Mutations in a nanobody designed against a Hyphomicrobiales RNA-binding protein

Target sequence (the protein or one domain of it): MGRRGSSREPDAGDSGGLDTLRLDKWIWFARFQRAREACAELVRKGHVRVNGRRVTQPGSVVRIGDVLTLALPGETRVVEVISLAERREGSEAAAMLYRILESSSRQGRKND

Starting nanobody sequence: EVQLVESGGGLVQAGGSLRLSCVASGISSSLLNAAWYRQPPGNERDWVATIMDDRIFYADSVKGRFTVSRDNAKNTLYLQMNSLEPEDTATYYCWDYTERIWGQGTLVTVSS

Here is the predicted structure of the unmutated complex.
């Protein structure tokens, strides 16, 4: 269930957590999936790579400068993380969290 | 421990070429997943190119002019820069996604 603290983030890991965020949260803040659980499931199913390595733990750390490869329904996106955000906001703000390096439609691959 | 050292920068006339090198030193098989960035004088650091796994991605402003390559045996990443323009003037940095470190930078100045 989404939680909508009207203000500050309770700041788990706030002891200097200046540059890290959970992978599933970041994917959710960036609006690559509608529900936080769908983001976590995307990770568990091995559909996310971080800096070239497949990651299956939704709580893995993401930092600014990381490159994510996301195998989403119907497309593959390669993005660079440029901000971590403290909460999920609107689509315009979410798009500012990353730079697109490549976006392509998903299709049967034979020899790539 | 692990350090990245860029070299090959210098002063060049517009239309010229330069080849930059980034050597990883220390105990590492670094630069398998790596990037080139640049910081024009008085501006923010801009993404230039990324090599991730066997794929290479380029910023639109350098496509067709710059080429990334890597020599795994030497732990060296290269940036071949052709058809240089004054707007390419910047300090160029390499970045290692695995070690999450920057090099010290090498200055490229393109004069008209």
């Amino acid at each position: 269930m989404g939680r909508r603290g009207s203000s500050r983030e309770p700041d788990a890991g706030d002891s200097g957590g200046l540059d890290t965020l959970r992978l599933d949260k970041w994917i959710w803040f960036a609006r690559f999936q509608r529900a936080r659980e769908a983001c976590a499931e995307l990770v568990r199913k091995g559909h996310v790579r971080v800096n070239g390595r497949r990651v299956t733990q939704p709580g893995s750390v993401v930092r600014i400068g990381d490159v994510l490869t996301l195998a989403l329904p119907g497309e593959t996106r390669v993005v660079e993380v440029i901000s971590l955000a403290e909460r999920r906001e609107g689509s315009e703000a979410a798009a500012m969290l990353y730079r697109i390096l490549e976006s392509s439609s998903r299709q049967g691959r034979k020899n790539d | 421990e692990v350090q990245l050292v860029e070299s090959g920068g210098g002063l060049v006339q517009a239309g010229g070429s330069l080849r930059l090198s980034c050597v990883a030193s220390g105990i590492s098989s670094s630069l398998l997943n790596a990037a080139w960035y640049r910081q024009p004088p008085g501006n923010e650091r801009d993404w230039v190119a990324t090599i991730m796994d066997d794929r290479i991605f380029y910023a639109d402003s350098v496509k067709g002019r710059f080429t990334v390559s890597r020599d795994n045996a030497k732990n060296t990443l290269y940036l071949q820069m052709n058809s240089l323009e004054p707007e390419d003037t910047a300090t160029y940095y390499c970045w290692d996604y695995t070690e999450r470190i920057w090099g010290q930078g090498t200055l490229v100045t393109v004069s008209s």

The site comprised target strands bearing Asp66, Val67, Val78, Glu80, Arg99, Leu101 and Glu102, and loops containing Asn51 to Arg53, Arg63 and Ile64. Residues are numbered sequentially along each chain, without an antibody numbering scheme. All structures and binding effects described here were computed, not measured.

Design 1, N33H/F57Y/T98D, was expected to be a weaker binder than the starting nanobody. In CDR1, His33 kept the hydrogen bond from Asn33 to the target's Asn51 backbone, and in CDR3, Asp98 formed a new salt bridge with target Arg53. However, the pose shifted. In CDR2, Tyr57 lost the contact Phe57 had made with target Leu101, Met52 left target Gly52, and Arg55 lost its salt bridge to target Glu102. These losses may have outweighed the gain.

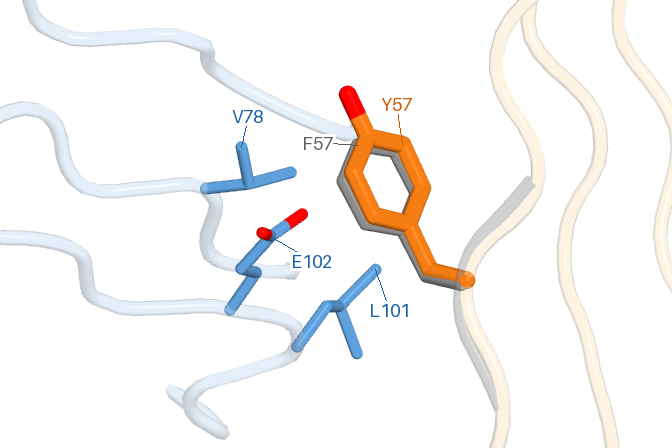
F57Y beside target Val78, Leu101 and Glu102, with the old binder laid onto the new pose (old side chain gray, new orange, target blue). Dashes in these pictures mark polar contacts in a single prediction; a bond that most other predictions lack is treated as absent in the text.

Design 2, N33H/F57Y/Y97F, was expected to bind much more weakly than the start. It could not be placed reliably on the target. The mutations added a hydroxyl at binder position 57 and removed one from CDR3 Tyr97, which had rested on target Asn51 and Val67. The contacts did not explain so large a loss.

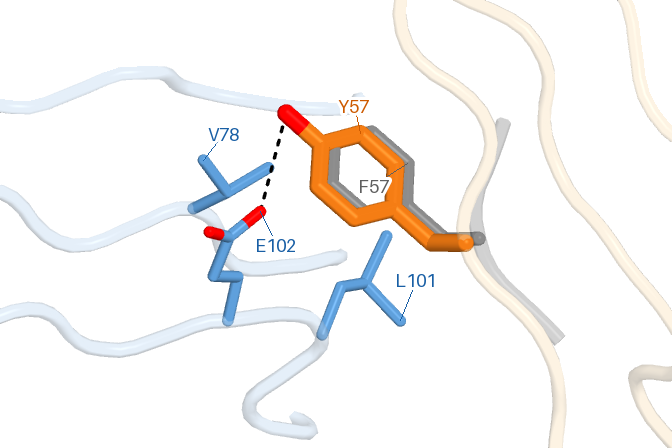
F57Y with target Val78, Leu101 and Glu102.

A much weaker binder was also expected from design 3, N33L/D53N/R55F, whose binding position was uncertain. Leucine cannot make a side-chain hydrogen bond to target Asn51, and phenylalanine cannot form a salt bridge with target Glu102. The third mutation neutralized CDR2 Asp53, next to target Gly52. The individual effects could not be separated.

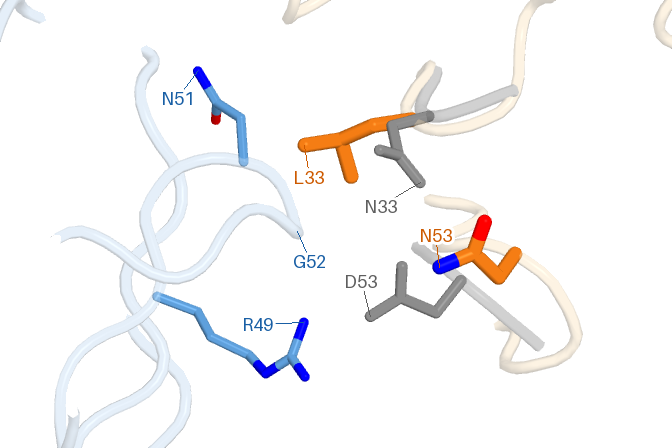
N33L/D53N laid onto the earlier pose, near target Arg49, Asn51 and Gly52.

Design 4, F57G/Y97H, was expected to be far weaker and yielded no dependable complex. Glycine removed the ring that had covered target Val78 and Leu101, while histidine put a smaller, more polar ring by target Val67. Loss of nonpolar packing was a plausible cause.

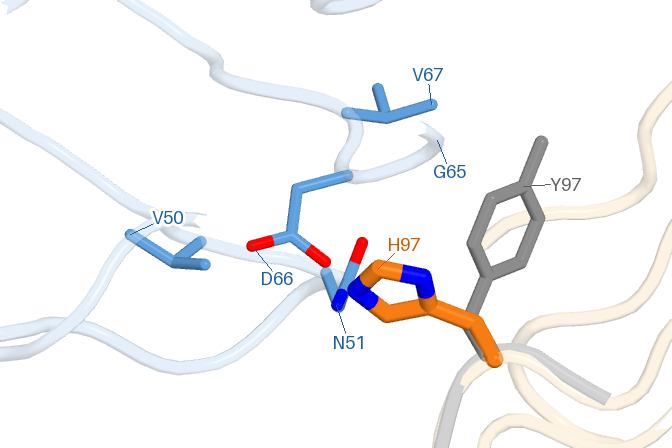
Y97H laid onto the earlier pose, near target Asn51, Gly65 and Val67.

Design 5, N33H/T50I, was expected to be a stronger binder and became the best design so far. CDR2 Thr50 had made no consistent contact, whereas Ile50 reached target Val67 and Leu101, a good chemical match for an aliphatic side chain. His33 kept the backbone hydrogen bond and lay against target Asn51 and Gly52, although binder Met52 left Gly52 as the pose moved. Either mutation may have contributed.

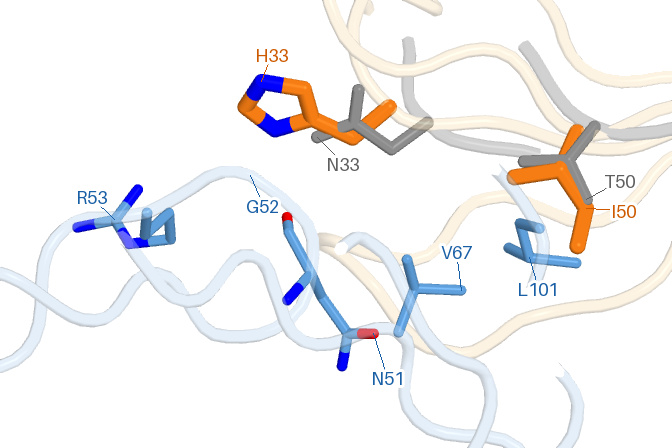
N33H/T50I with target Asn51, Gly52, Val67 and Leu101.

Design 6, D53E/F57Y/Y97H, was expected to bind far more weakly than design 5. In a shifted pose, Glu53 lost the marginal contact of Asp53 with target Gly52, while Tyr57 kept all the partners of Phe57. His97 still touched target Asn51 but no longer Val67, again suggesting a cost to losing nonpolar contact there.

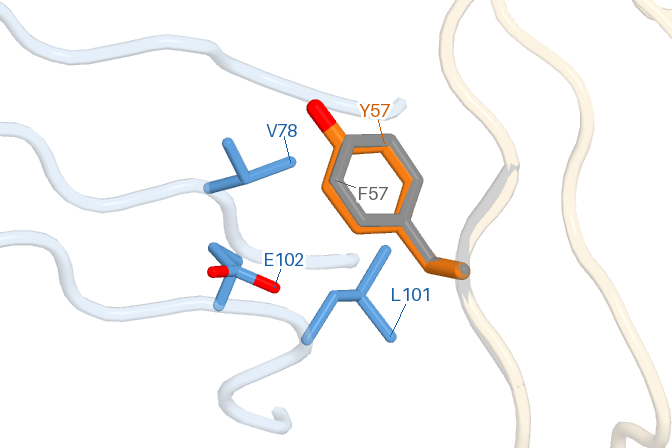
F57Y with target Val78, Leu101 and Glu102, the old binder laid onto the new pose.

For design 7, H33R/F57N/Y97V, the expectation was a much weaker binder, and no reliable pose emerged. The aromatic rings at binder positions 57 and 97 gave way to smaller side chains, probably uncovering the target's nonpolar strand residues. Arg33 also brought positive charge toward target Arg53.

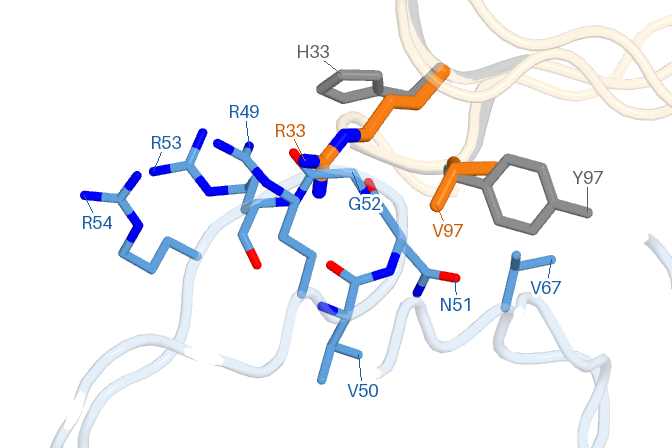
H33R/Y97V laid onto the earlier pose, near target Asn51, Arg53 and Val67.

Design 8, M52L/T98D, was expected to be a stronger binder than design 5 and replaced it as the best design so far. Leu52 kept methionine's contacts with target Asn51 and Val67 and added Gly52. Where Thr98 had no regular partner, Asp98 paired with the oppositely charged target Arg53. As the pose shifted, His33 gained contact with Arg53 but lost its backbone hydrogen bond, and binder Trp47 and Phe57 left target Arg99 and Leu101, respectively. The gains apparently outweighed these losses.

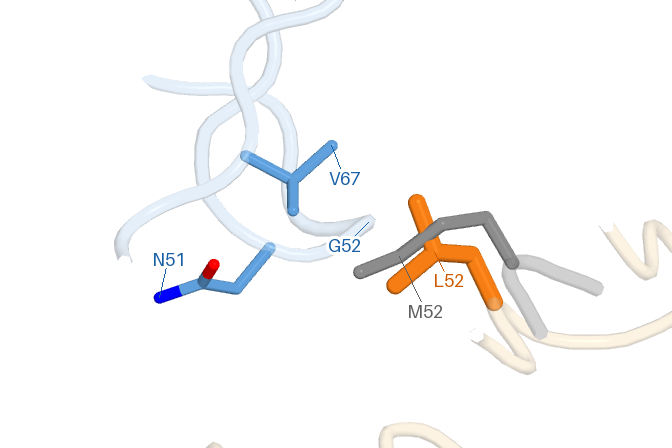
M52L with target Asn51, Gly52 and Val67.

Design 9, L52Q/R100H, was expected to be a much weaker binder than design 8. Its position on the target was unresolved. Glutamine placed a polar amide where leucine had met target Val67. In CDR3, Arg100 had formed a salt bridge with target Asp66 despite lying against the like-charged Arg63, and a shorter, mostly neutral histidine was unlikely to preserve that bridge.

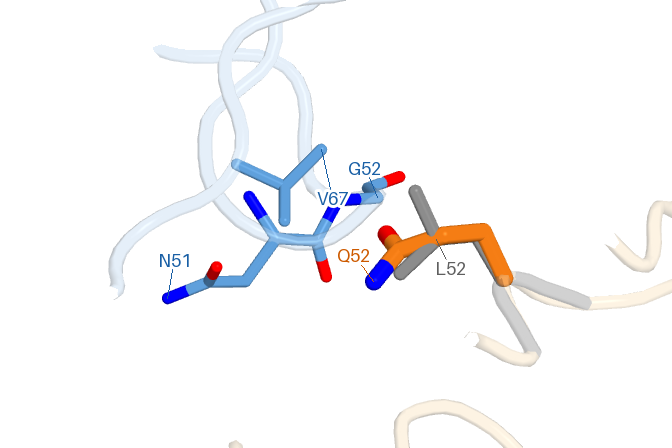
L52Q laid onto the earlier pose, near target Asn51, Gly52 and Val67.

Design 10, L32T/F57Y, was expected to bind about as strongly as design 8, which was retained. In CDR1, Thr32 grazed target Arg53 where Leu32 had made no lasting contact, and His33 gained a hydrogen bond to that arginine. Tyr57 met target Val78 and Glu102 just as Phe57 had, so the added hydroxyl appeared tolerable in this background.

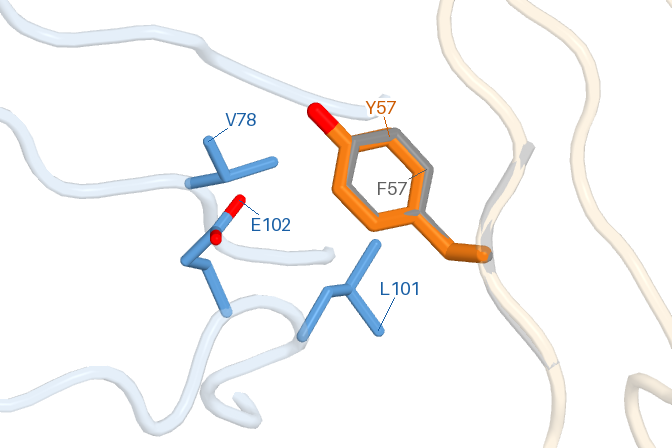
F57Y with target Val78, Leu101 and Glu102, the old binder laid onto the new pose.

Much weaker binding was expected of design 11, L52G/D53S, which produced no trustworthy complex. Binder Asp53 had only brushed the target, so the likelier cause was removal of the Leu52 side chain from target Asn51, Gly52 and Val67. Glycine may also have loosened CDR2.

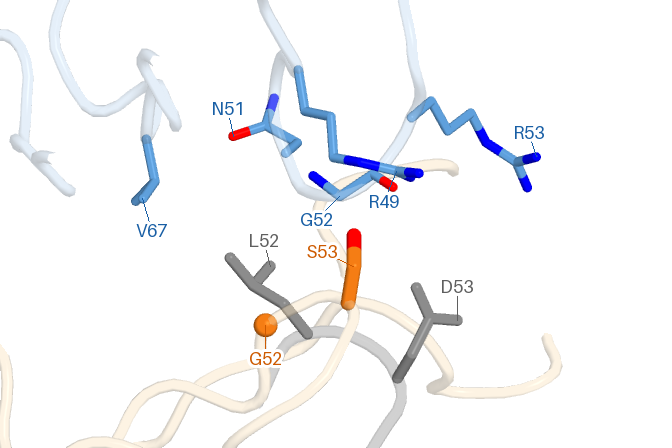
L52G/D53S laid onto the earlier pose, near target Asn51, Gly52 and Val67.

Design 12, D53L/R55L, left the expected binding essentially unchanged and was not carried forward. Binder Asp53 and Arg55 had made only glancing contacts with target Gly52 and Thr69, and neither leucine found a steady partner. The pose moved, restoring the contacts of Trp47 with target Arg99 and Phe57 with target Leu101. Binder Ile56 gained a backbone hydrogen bond to target Ser104, but Ile50 left target Val67. Both charges seemed dispensable in this background.

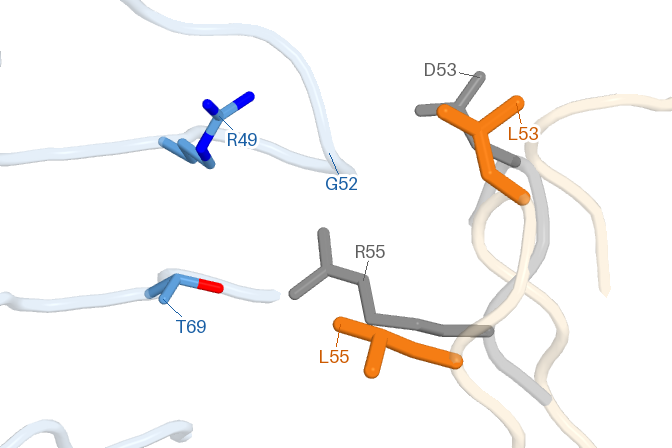
D53L/R55L with target Arg49, Gly52 and Thr69.

Design 13, Y97R/D98H, was expected to be a weaker binder than design 8. Arg97 stayed on target Asn51 and hydrogen-bonded to the Gly65 backbone but lost Val67, while His98 gave up the salt bridge to target Arg53. In the altered pose, binder His33 also left Arg53, and Ile50 moved from target Val67 to Glu80. Renewed target contacts by Trp47 and Phe57 evidently did not compensate.

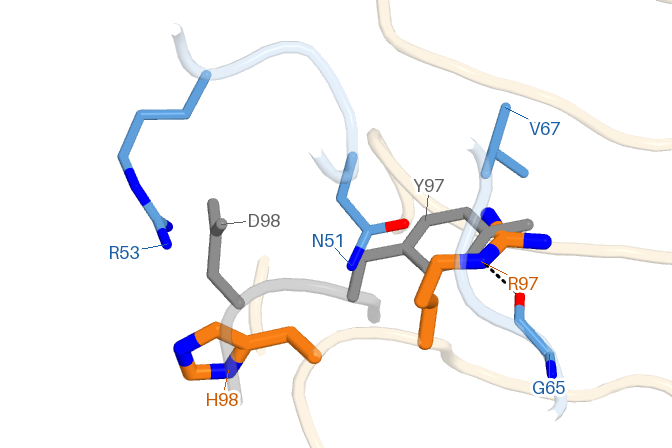
Y97R/D98H with target Asn51, Arg53, Gly65 and Val67.

Design 14, Y97S/R100Y, was expected to be a far weaker binder and lacked a credible pose. Serine was probably too small to cover target Asn51 and Val67, and tyrosine had no positive charge to pair with target Asp66.

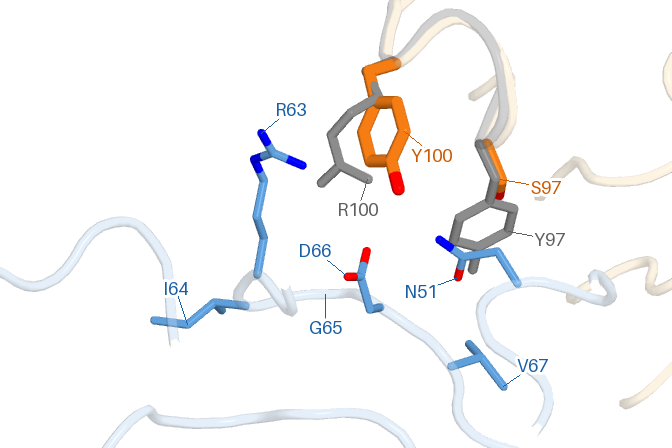
Y97S/R100Y laid onto the earlier pose, near target Asn51, Arg63, Asp66 and Val67.

Design 15, L32T/Y97F/E99R, was expected to be a stronger binder than design 8 and became the best design so far. Phe97 kept tyrosine's contacts with target Asn51 and Val67, suggesting that the hydroxyl was unnecessary. Thr32 skimmed target Arg53, and His33 hydrogen-bonded to it, as in design 10. Binder position 99, in CDR3, made no persistent contact as either glutamate or arginine. The pose shifted, bringing framework Tyr37 and Arg45 against target Pro10 and Glu9, respectively. The benefit may therefore have been indirect and could not be assigned to one mutation.

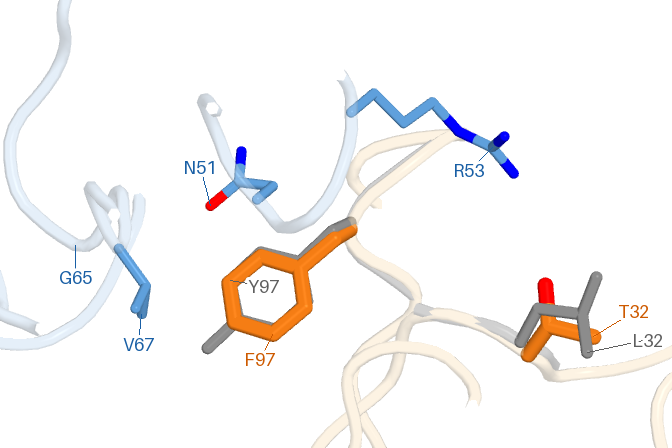
L32T/Y97F with target Asn51, Arg53 and Val67, the old binder laid onto the new pose.

Design 16, H33N/I50T/F97R, was expected to bind more weakly than design 15. Asn33 regained the hydrogen bond to the target's Asn51 backbone but lost histidine's contacts with Gly52 and Arg53. Thr50 touched target Leu101 instead of Val67. Arg97 kept phenylalanine's partners and also reached target Gly65 and Asp66. Tyr37 replaced Trp47 in hydrogen-bonding to target Glu80, and framework Asp46 lost its salt bridge to target Arg99. New polar contacts apparently did not make up for the losses.

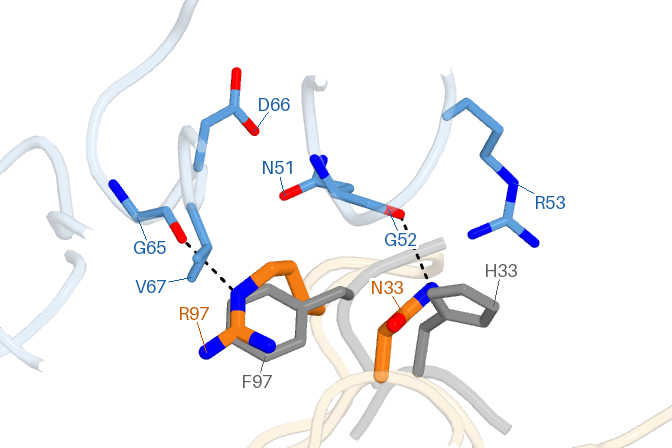
H33N/F97R with target Asn51, Arg53, Gly65, Asp66 and Val67.

Design 15 was the best overall. It carried L32T/N33H/T50I/M52L/Y97F/T98D/E99R, had a confidently modelled interface, and was expected to be a much stronger binder than the start.

Final nanobody sequence: EVQLVESGGGLVQAGGSLRLSCVASGISSSLTHAAWYRQPPGNERDWVAIILDDRIFYADSVKGRFTVSRDNAKNTLYLQMNSLEPEDTATYYCWDFDRRIWGQGTLVTVSS

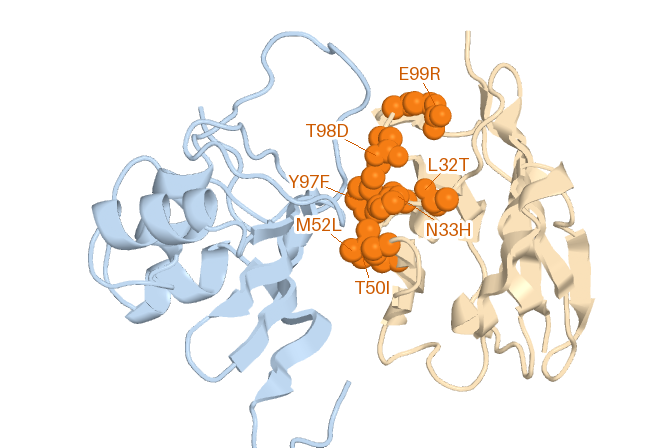
The final complex, with the target pale blue, the binder pale orange and side chains that differ from the start shown as orange spheres.

The predictions favored nonpolar coverage of the target's strands. Binder Ile50, Leu52 and Phe97 converged on target Val67, while Phe57 covered target Val78 and Leu101. Around this core, they favored His33 and an acidic residue at binder position 98 facing target Arg53, and arginine at position 100 facing target Asp66. The framework also contributed in the final model: Trp47 lay on target Arg99 and Leu101, Asp46 paired with target Arg8 and Arg99, and Tyr37, Arg45 and Trp102 joined CDR3 Trp95 along the target's N-terminal loop. Binder positions 53 and 55 appeared more permissive.

The predictions disfavored designs with glycine or glutamine at binder position 52, glycine or asparagine at 57, a residue other than tyrosine or phenylalanine at 97, or a replacement for Arg100. These preferences are inferences from combined mutations, and they depended on context. N33H, F57Y and Y97F each appeared in a design expected to match or improve on its parent, yet together on the starting sequence they were expected to give a much weaker binder.